Biochemist: The target is redox-active disulfide protein 2 from a Clostridiales bacterium: MEIKVFGPGCARCEALMQKTINVLAELDVAADVEKVSDLNRMAEMGVIATPALAINGKLKCSGRLPSEAEIAEWIRAEAPR

The starting antibody Fv, numbered sequentially along each chain, is: VH: EVQLVESGGGLVQPGGSLRLSCAASGYTFGNNLINWVRQAPGKGLEWVGWIIPDDGDTTYAADFKRRFTFSLDTSKSTAYLQMNSLRAEDTAVYYCAKSIRFSPSSWLGFDVWGQGTLVTVSS VL: DIQMTQSPSSLSASVGDRVTITCSASQDIDDDLNWYQQKPGKAPKVLIYFAKYLRSGVPSRFSGSGSGTDFTLTISSLQPEDFATYYCQQKYSSTWTFGQGTKVEIK

Structure prediction before any mutation:
Amino acid sequence: MEIKVFGPGCARCEALMQKTINVLAELDVAADVEKVSDLNRMAEMGVIATPALAINGKLKCSGRLPSEAEIAEWIRAEAPR
Amino acid sequence: EVQLVESGGGLVQPGGSLRLSCAASGYTFGNNLINWVRQAPGKGLEWVGWIIPDDGDTTYAADFKRRFTFSLDTSKSTAYLQMNSLRAEDTAVYYCAKSIRFSPSSWLGFDVWGQGTLVTVSS
Amino acid sequence: DIQMTQSPSSLSASVGDRVTITCSASQDIDDDLNWYQQKPGKAPKVLIYFAKYLRSGVPSRFSGSGSGTDFTLTISSLQPEDFATYYCQQKYSSTWTFGQGTKVEIK
């Protein structure tokens, strides 16, 4: 499972990373997590509002901080059996 | 619920051998590291090494490479620590602990721990 | 192996005090450092991932900072339940190491 956390390191972007780590730990899901802070890479991926979260190349949230429950739902939907 | 349970601790004489078990439940056994960590009475934590259930790859801390061996029984979701040529300084509580992958080059750390099993090496 | 040195080895403080524990690595480990709490007779529990990210359920009075070689764990207002031993642990190299631990006692 590939997860990208987008943001330049603001407080809300760090909060998204913290929530993501905790959801992965609670669900016991192995992942490849990448923090994307380069503006050119964000633009190339179509991310114009931060914080943002993508799972397996699919943008799940942009410009808001999701709840841990929302993140868990998205991770469960993408997790292989 | 993810759980790890150690067993096989006990009293053994110096020069003896003992095999510890780490029984895993509540997750897919092959998707993480199984670590062994020990703690001598009144002392700090000491990392012994890890085994990857997927391919059996192992890494040992330098002090343990020659006397301790990790192995698996994937049909029982169990990791083993074989300890040989035991010494008094090997007296400790032995924990197993699980780590999950976070990136291609990084692990989340010791996310789930067992309760520990006591090994006493004494005449 | 990467050596991890904690300071102090032990401390005694009053409820409400600000407590700071440091951890120094023998080489640059980026942010590949976790903090653990261990109470007597119990297995350790992770408090902080990657130097600064709190595990769910850890009170916000705990915080972590640092990167490279110097790291801190801070308890902003010590509570009676914070009596424990605290360990840092590097996960940068293929061989992982703990600091020697810091025992925190409440007066």

All structures and outcomes here are computed predictions, not measurements.

The first variant pairs heavy-chain L108M with light-chain Y53W. Leu108 touches target Ala25, while Tyr53 lies along target Glu14, Met17, Gln18 and Ile21, hydrogen-bonding to Glu14. How does recognition change?

Structural biologist: Predicted recognition worsens sharply. Trp53 keeps the packing but loses the hydrogen bond, and Met108 moves to target Ile21. The missing hydroxyl may matter, though either mutation could be responsible.

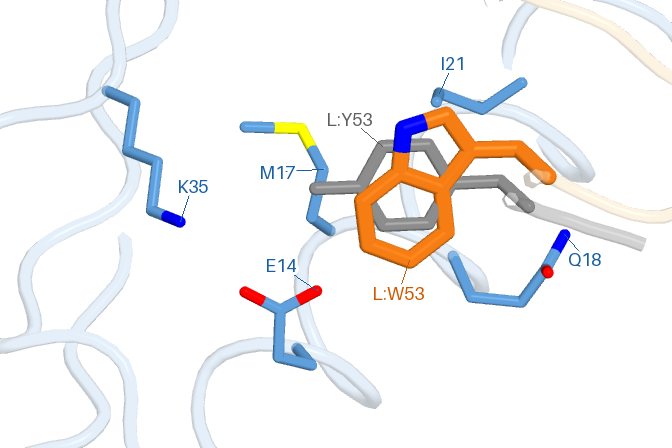
Light-chain Y53W, old side chain gray and new orange, with target Glu14, Met17, Gln18 and Ile21 in blue. Each close-up shows one of several predicted models, with close polar atoms joined by dashes; the text follows the consensus of the predictions, so the two can differ.

Biochemist: Heavy-chain Ile52 makes no steady contact, and Ile100 touches target Leu24 and Asp28. Are I52D and I100L tolerated?

Structural biologist: Yes, with predicted affinity about unchanged. Leu100 also reaches target Val29 and Ala30, but contacts lost elsewhere may offset that. The start remains the running best.

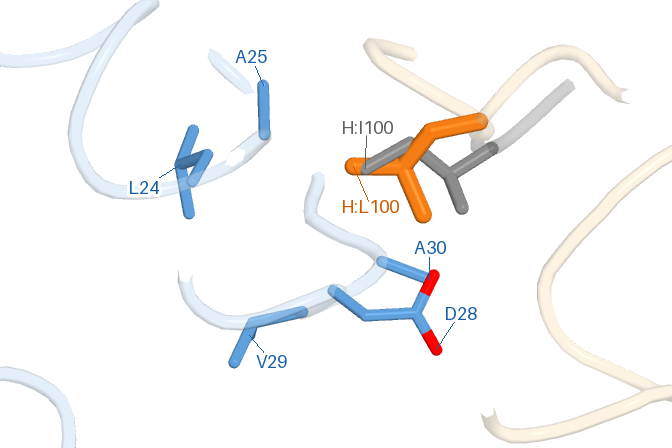
Heavy-chain I100L with target Leu24, Asp28, Val29 and Ala30.

Biochemist: Should I expect a boost from heavy-chain I100L with light-chain S94T, whose serine has no steady contact?

Structural biologist: No, expect little change, so neither is kept. Leu100 trades target Leu24 for Val29 and Ala30, perhaps an even exchange, and Thr94 finds no partner.

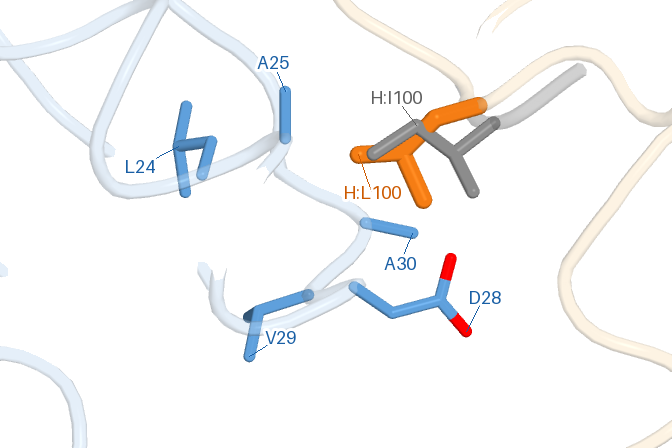
Heavy-chain I100L beside target Leu24, Ala25 and Asp28 to Ala30.

Biochemist: Heavy-chain Ser103 grazes target Ala31 to Val33, and light-chain Ser56 hydrogen-bonds to target Asn22 and Glu68. How do S103D and S56F alter recognition?

Structural biologist: It is predicted to be far worse, with no reliable binding pose. Asp103 might repel target Asp32, and phenylalanine cannot replace serine's side-chain hydrogen bonding.

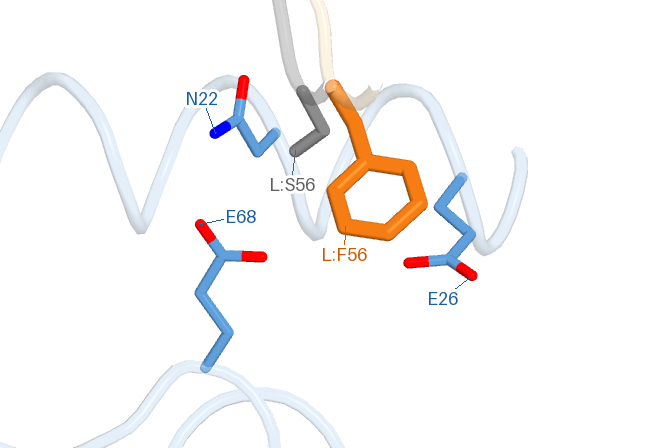
Light-chain S56F with target Asn22, Glu26 and Glu68.

Biochemist: Heavy-chain Phe102 rests against target Ile21, Leu24 and Val33, and the backbone of light-chain Leu54 bonds to target Gln18 and Asn22. Are F102W and L54I tolerated?

Structural biologist: No, predicted affinity falls. The backbone bonds survive and Trp102 adds target Met17, so packing alone doesn't explain it. Light-chain Ser56 does lose its bond to target Glu68, which may contribute.

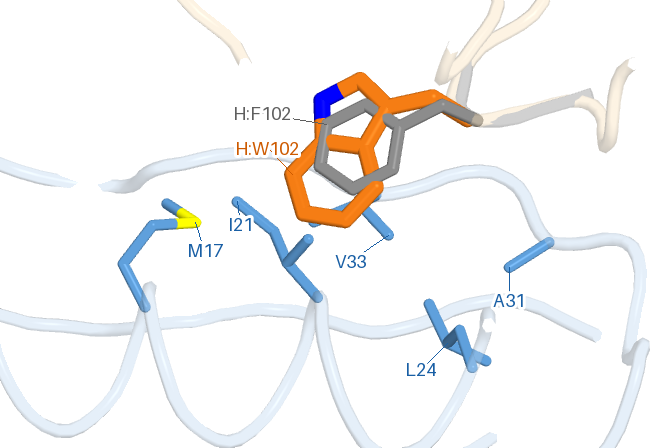
Heavy-chain F102W with target Met17, Ile21, Leu24 and Val33.

Biochemist: Heavy-chain Arg101 makes a backbone bond with target Ala31 and a salt bridge with Asp32. Should R101Y boost binding, together with light-chain Y53I at the tyrosine bonded to target Glu14?

Structural biologist: No, expect a steep decline. No convincing pose emerges. Isoleucine lacks both the ring and the hydroxyl used against the target helix, a plausible cost that I can't separate from losing the arginine.

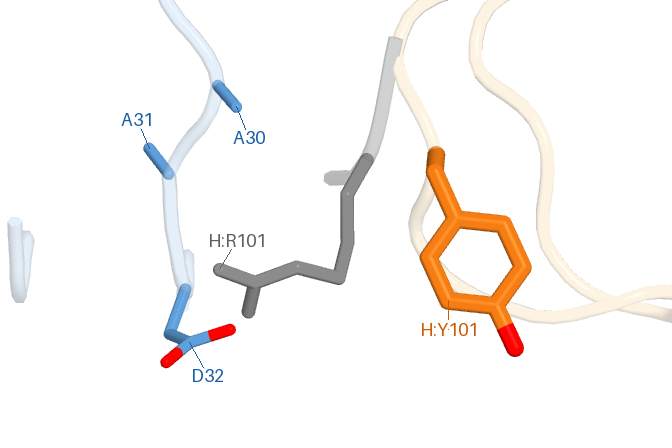
Heavy-chain R101Y, laid onto the earlier pose, with target Ala30, Ala31 and Asp32.

Biochemist: How does recognition respond to heavy-chain L108K and light-chain L54V, where the leucines meet target Ala25 and the Gln18/Asn22 pair, respectively?

Structural biologist: Modelled recognition deteriorates badly, and the antibody's placement becomes uncertain. Lysine may bury a charge against a nonpolar patch, while beta-branched valine could disturb the backbone bonds.

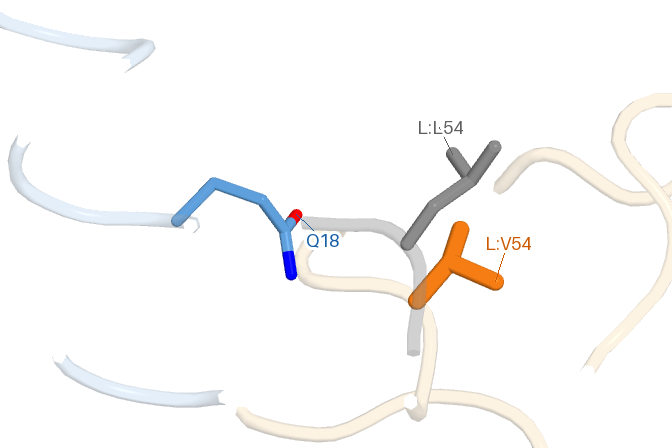
Light-chain L54V with target Gln18.

Biochemist: Heavy-chain Tyr27 touches target Asp28, and Phe102 covers the target's Ile21 patch. Are Y27I and F102Y tolerated?

Structural biologist: Yes, predicted affinity even improves, making this the running best. Ile27 still touches Asp28, and Tyr102 keeps target Ile21 and Val33, including a backbone bond to Val33. Heavy-chain Thr28, Asn31 and Ile100 gain contacts along the target's Asp28 to Ala30 loop, although Arg101 loses its salt bridge. Better seating on that loop may explain the pair's gain.

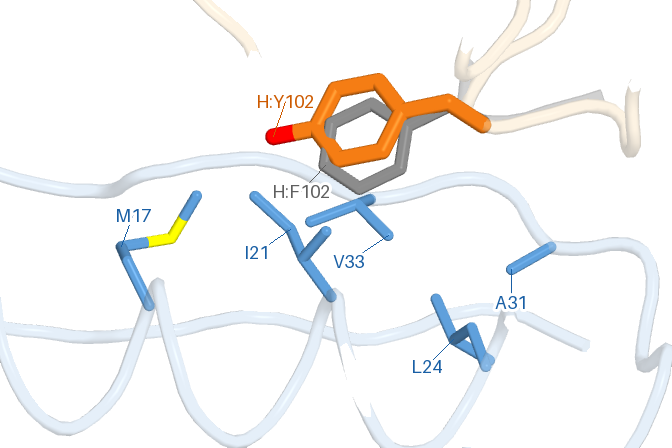
Heavy-chain F102Y with target Ile21, Leu24 and Val33.

Biochemist: Now heavy-chain Asn32 hydrogen-bonds to target Asp28, and Ile100 lies along that loop. Should I expect N32H and I100Y to boost binding?

Structural biologist: No, expect a decline. His32 keeps the bond, but Tyr100 leaves the loop for target Ala25 and the pose shifts. The ring is probably too bulky for isoleucine's place.

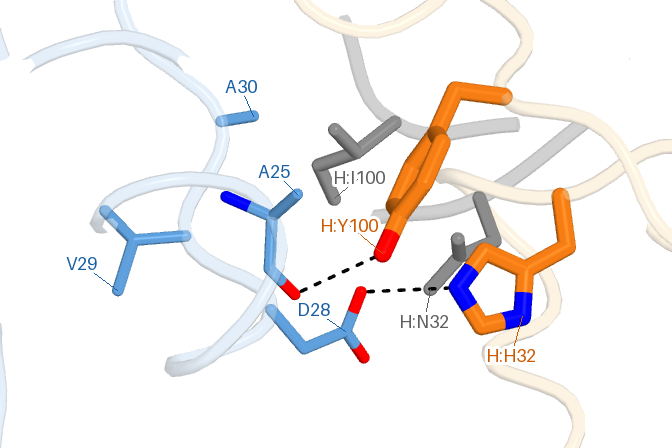
Heavy-chain I100Y and N32H with target Ala25 and Asp28 to Ala30.

Biochemist: Heavy-chain Tyr102 and light-chain Tyr49 both touch target Ile21. How do Y102W and Y49R alter recognition?

Structural biologist: It is predicted to worsen. Trp102 adds target Met17 and Leu24, and Arg49 bonds to target Asn22, but heavy-chain Thr28 and Asn32 lose their bonds to target Asp28. Both tryptophan variants fare worse despite extra packing, hinting at an oversized ring, though each carries another mutation.

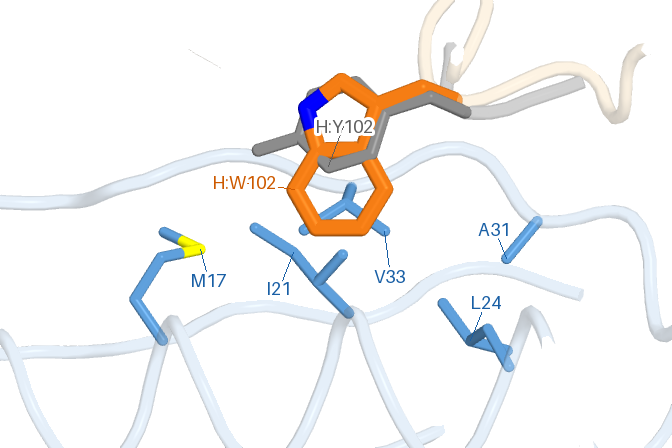
Heavy-chain Y102W with target Met17, Ile21, Leu24 and Val33.

Biochemist: Heavy-chain Thr28 bonds through its backbone to target Asp28, and Leu108 now touches target Ile21 and Ala25. Are T28I and L108A tolerated?

Structural biologist: No, much of the predicted affinity is lost, leaving no dependable pose. Alanine probably leaves a gap against the helix, though Ile28 could also unsettle its own loop.

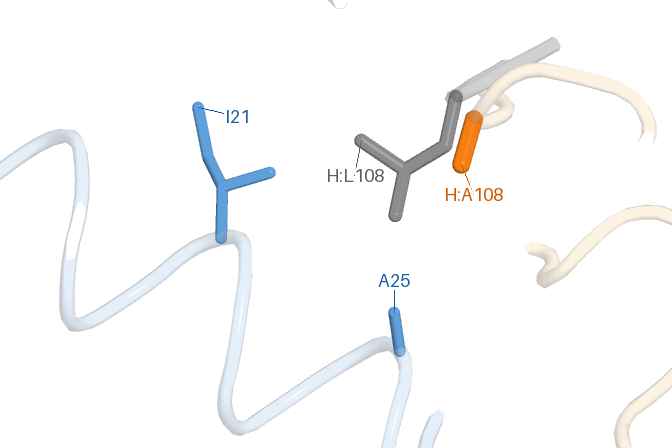
Heavy-chain L108A with target Ile21 and Ala25.

Biochemist: Heavy-chain Ile100 meets the target's Asp28 loop, and light-chain Leu54 its Gln18 and Asn22. Should I100Y with L54V boost binding?

Structural biologist: No, expect a large drop, with the pose unresolved. Both mutations appear in earlier losing variants, so crowding at the loop and backbone strain may compound.

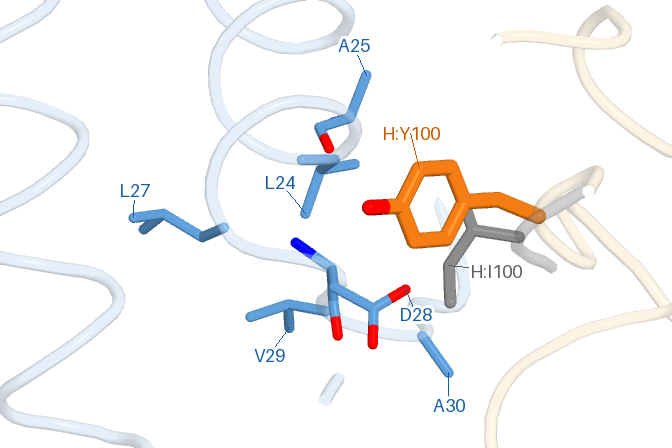
Heavy-chain I100Y, laid onto the earlier pose, with target Leu24, Ala25 and Leu27 to Ala30.

Biochemist: Heavy-chain Ile34, Ile52 and Asp57 have no lasting target contacts. What do I34M, I52D and D57E do to recognition?

Structural biologist: Predicted recognition improves, and all three join the running best. The new residues make no steady contact either, so the contacts don't explain the gain.

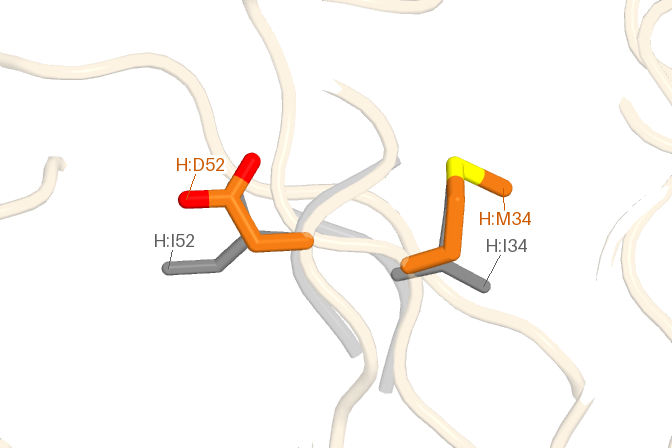
Heavy-chain I34M and I52D, with no target residue close enough to draw.

Biochemist: Heavy-chain Arg101 and Tyr102 pair with the target backbone at Ala31 and Val33, with the ring against Ile21. Are R101Q and Y102E tolerated?

Structural biologist: No, computed affinity drops steeply, and no trustworthy pose remains. Glutamate probably suits that hydrophobic patch poorly, although Gln101 may share the blame.

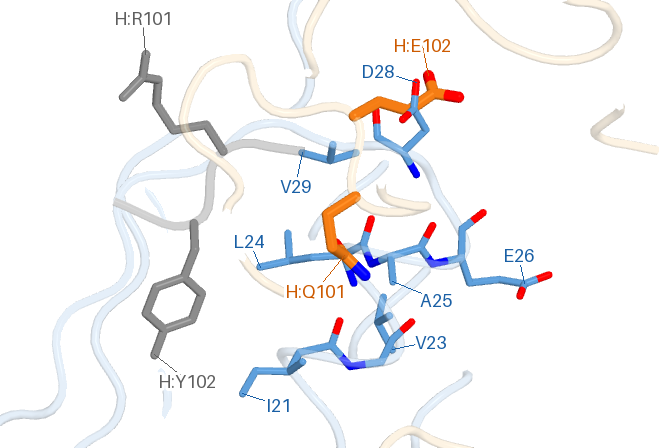
Heavy-chain R101Q and Y102E, laid onto the earlier pose, with target Ile21 to Glu26, Asp28 and Val29.

Biochemist: Heavy-chain Ile27 and Ile100 touch the target's Asp28 loop, and Pro104 touches its Asp32. Should I expect a boost from I27Y, I100L and P104S?

Structural biologist: No, expect about the same, so the running best stands. Tyr27 keeps target Asp28, Leu100 adds target Leu24, and Ser104 makes a backbone bond to target Asp32. These positions seem to allow some variety.

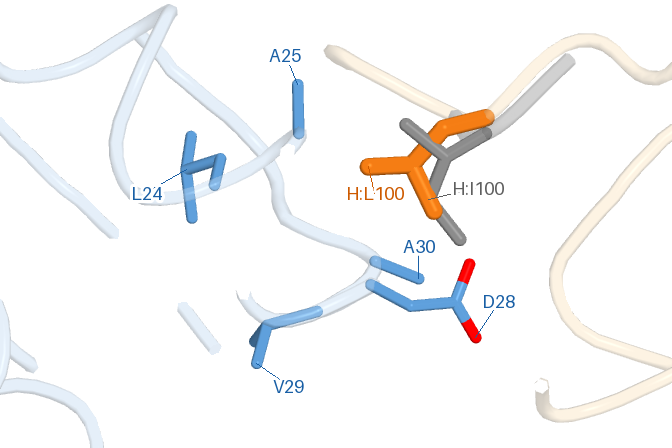
Heavy-chain I100L near target Leu24 and Asp28 to Ala30.

Biochemist: Heavy-chain Asn32 bonds to target Asp28, while Asp111 only brushes target Ala25. How do N32D and D111N alter recognition?

Structural biologist: Predicted recognition is essentially unchanged, and neither is kept. Heavy-chain Asp32 puts a like charge beside target Asp28, and Asn111 stays peripheral. Removing the charge at 111 might compensate.

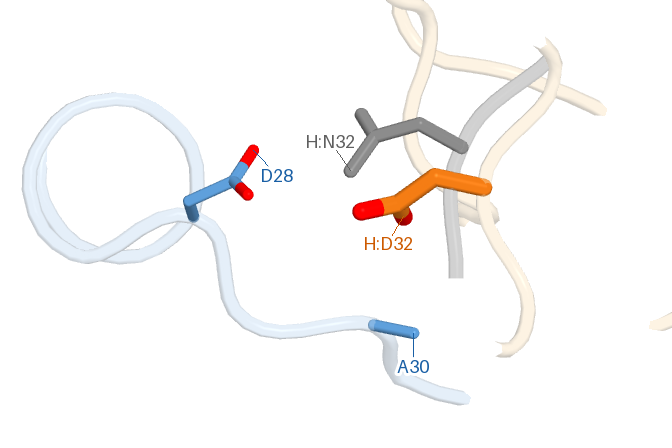
Heavy-chain N32D with target Asp28 and Ala30.

Biochemist: Heavy-chain Ile100 touches target Asp28 to Ala30, and light-chain Ser56 bonds to target Asn22 and Glu68. Are I100L and S56N tolerated?

Structural biologist: Yes, and predicted affinity improves, so both are kept. Their contacts persist, while Leu100 adds target Leu24 and Asn56 adds a hydrogen bond to target Glu26. Earlier I100L variants are neutral, which points toward the amide or the combination, but neither mutation is tested alone.

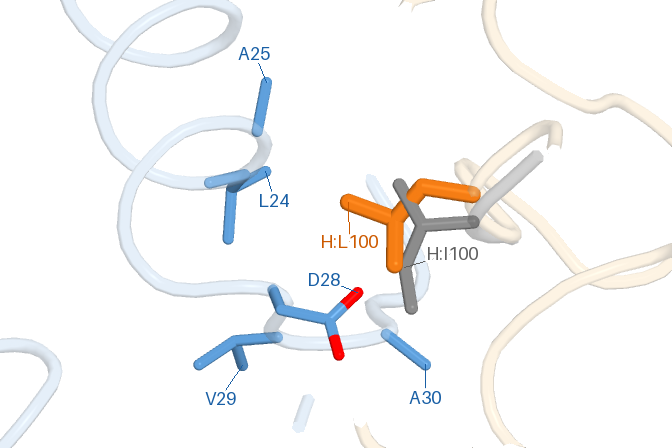
Heavy-chain I100L with target Leu24, Ala25, Asp28, Val29 and Ala30.

Biochemist: Which design is best overall?

Structural biologist: That one, predicted to be far better than the start. It carries heavy-chain Y27I, I34M, I52D, D57E, I100L and F102Y, plus light-chain S56N: VH: EVQLVESGGGLVQPGGSLRLSCAASGITFGNNLMNWVRQAPGKGLEWVGWIDPDDGETTYAADFKRRFTFSLDTSKSTAYLQMNSLRAEDTAVYYCAKSLRYSPSSWLGFDVWGQGTLVTVSS VL: DIQMTQSPSSLSASVGDRVTITCSASQDIDDDLNWYQQKPGKAPKVLIYFAKYLRNGVPSRFSGSGSGTDFTLTISSLQPEDFATYYCQQKYSSTWTFGQGTKVEIK

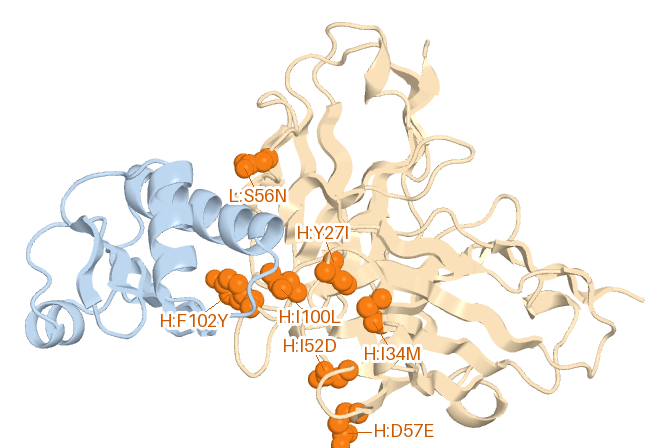
The final complex, target pale blue and binder pale orange, with side chains that differ from the start as orange spheres.

Biochemist: What does this target want from a binder?

Structural biologist: The predictions favor well-sized hydrophobic side chains around target Ile21, Leu24 and Val33: tyrosine or phenylalanine at heavy-chain 102, leucine at 108, and leucine or isoleucine at 100. The heavy-chain backbone from 101 to 103 pairs with target Ala31 and Val33, while heavy-chain Lys98, Thr28, Asn31 and Asn32 give target Asp28 polar partners.

On the light chain, they favor Tyr53, whose ring covers the helix and whose hydroxyl can reach target Glu14, Leu54 with its backbone bonds, and a small hydrogen-bond donor at 56 facing target Glu26 and Glu68.

Because mutations come in groups, the cautions are inferences. The predictions disfavor tyrosine at heavy-chain 100, tryptophan or glutamate at 102, and the replacements tried for Arg101 and Leu108, along with substitutes for light-chain Tyr53, beta-branching at 54 and phenylalanine at 56. They favor a side chain that preserves the surrounding hydrogen bonds over a larger one that merely touches more of the target.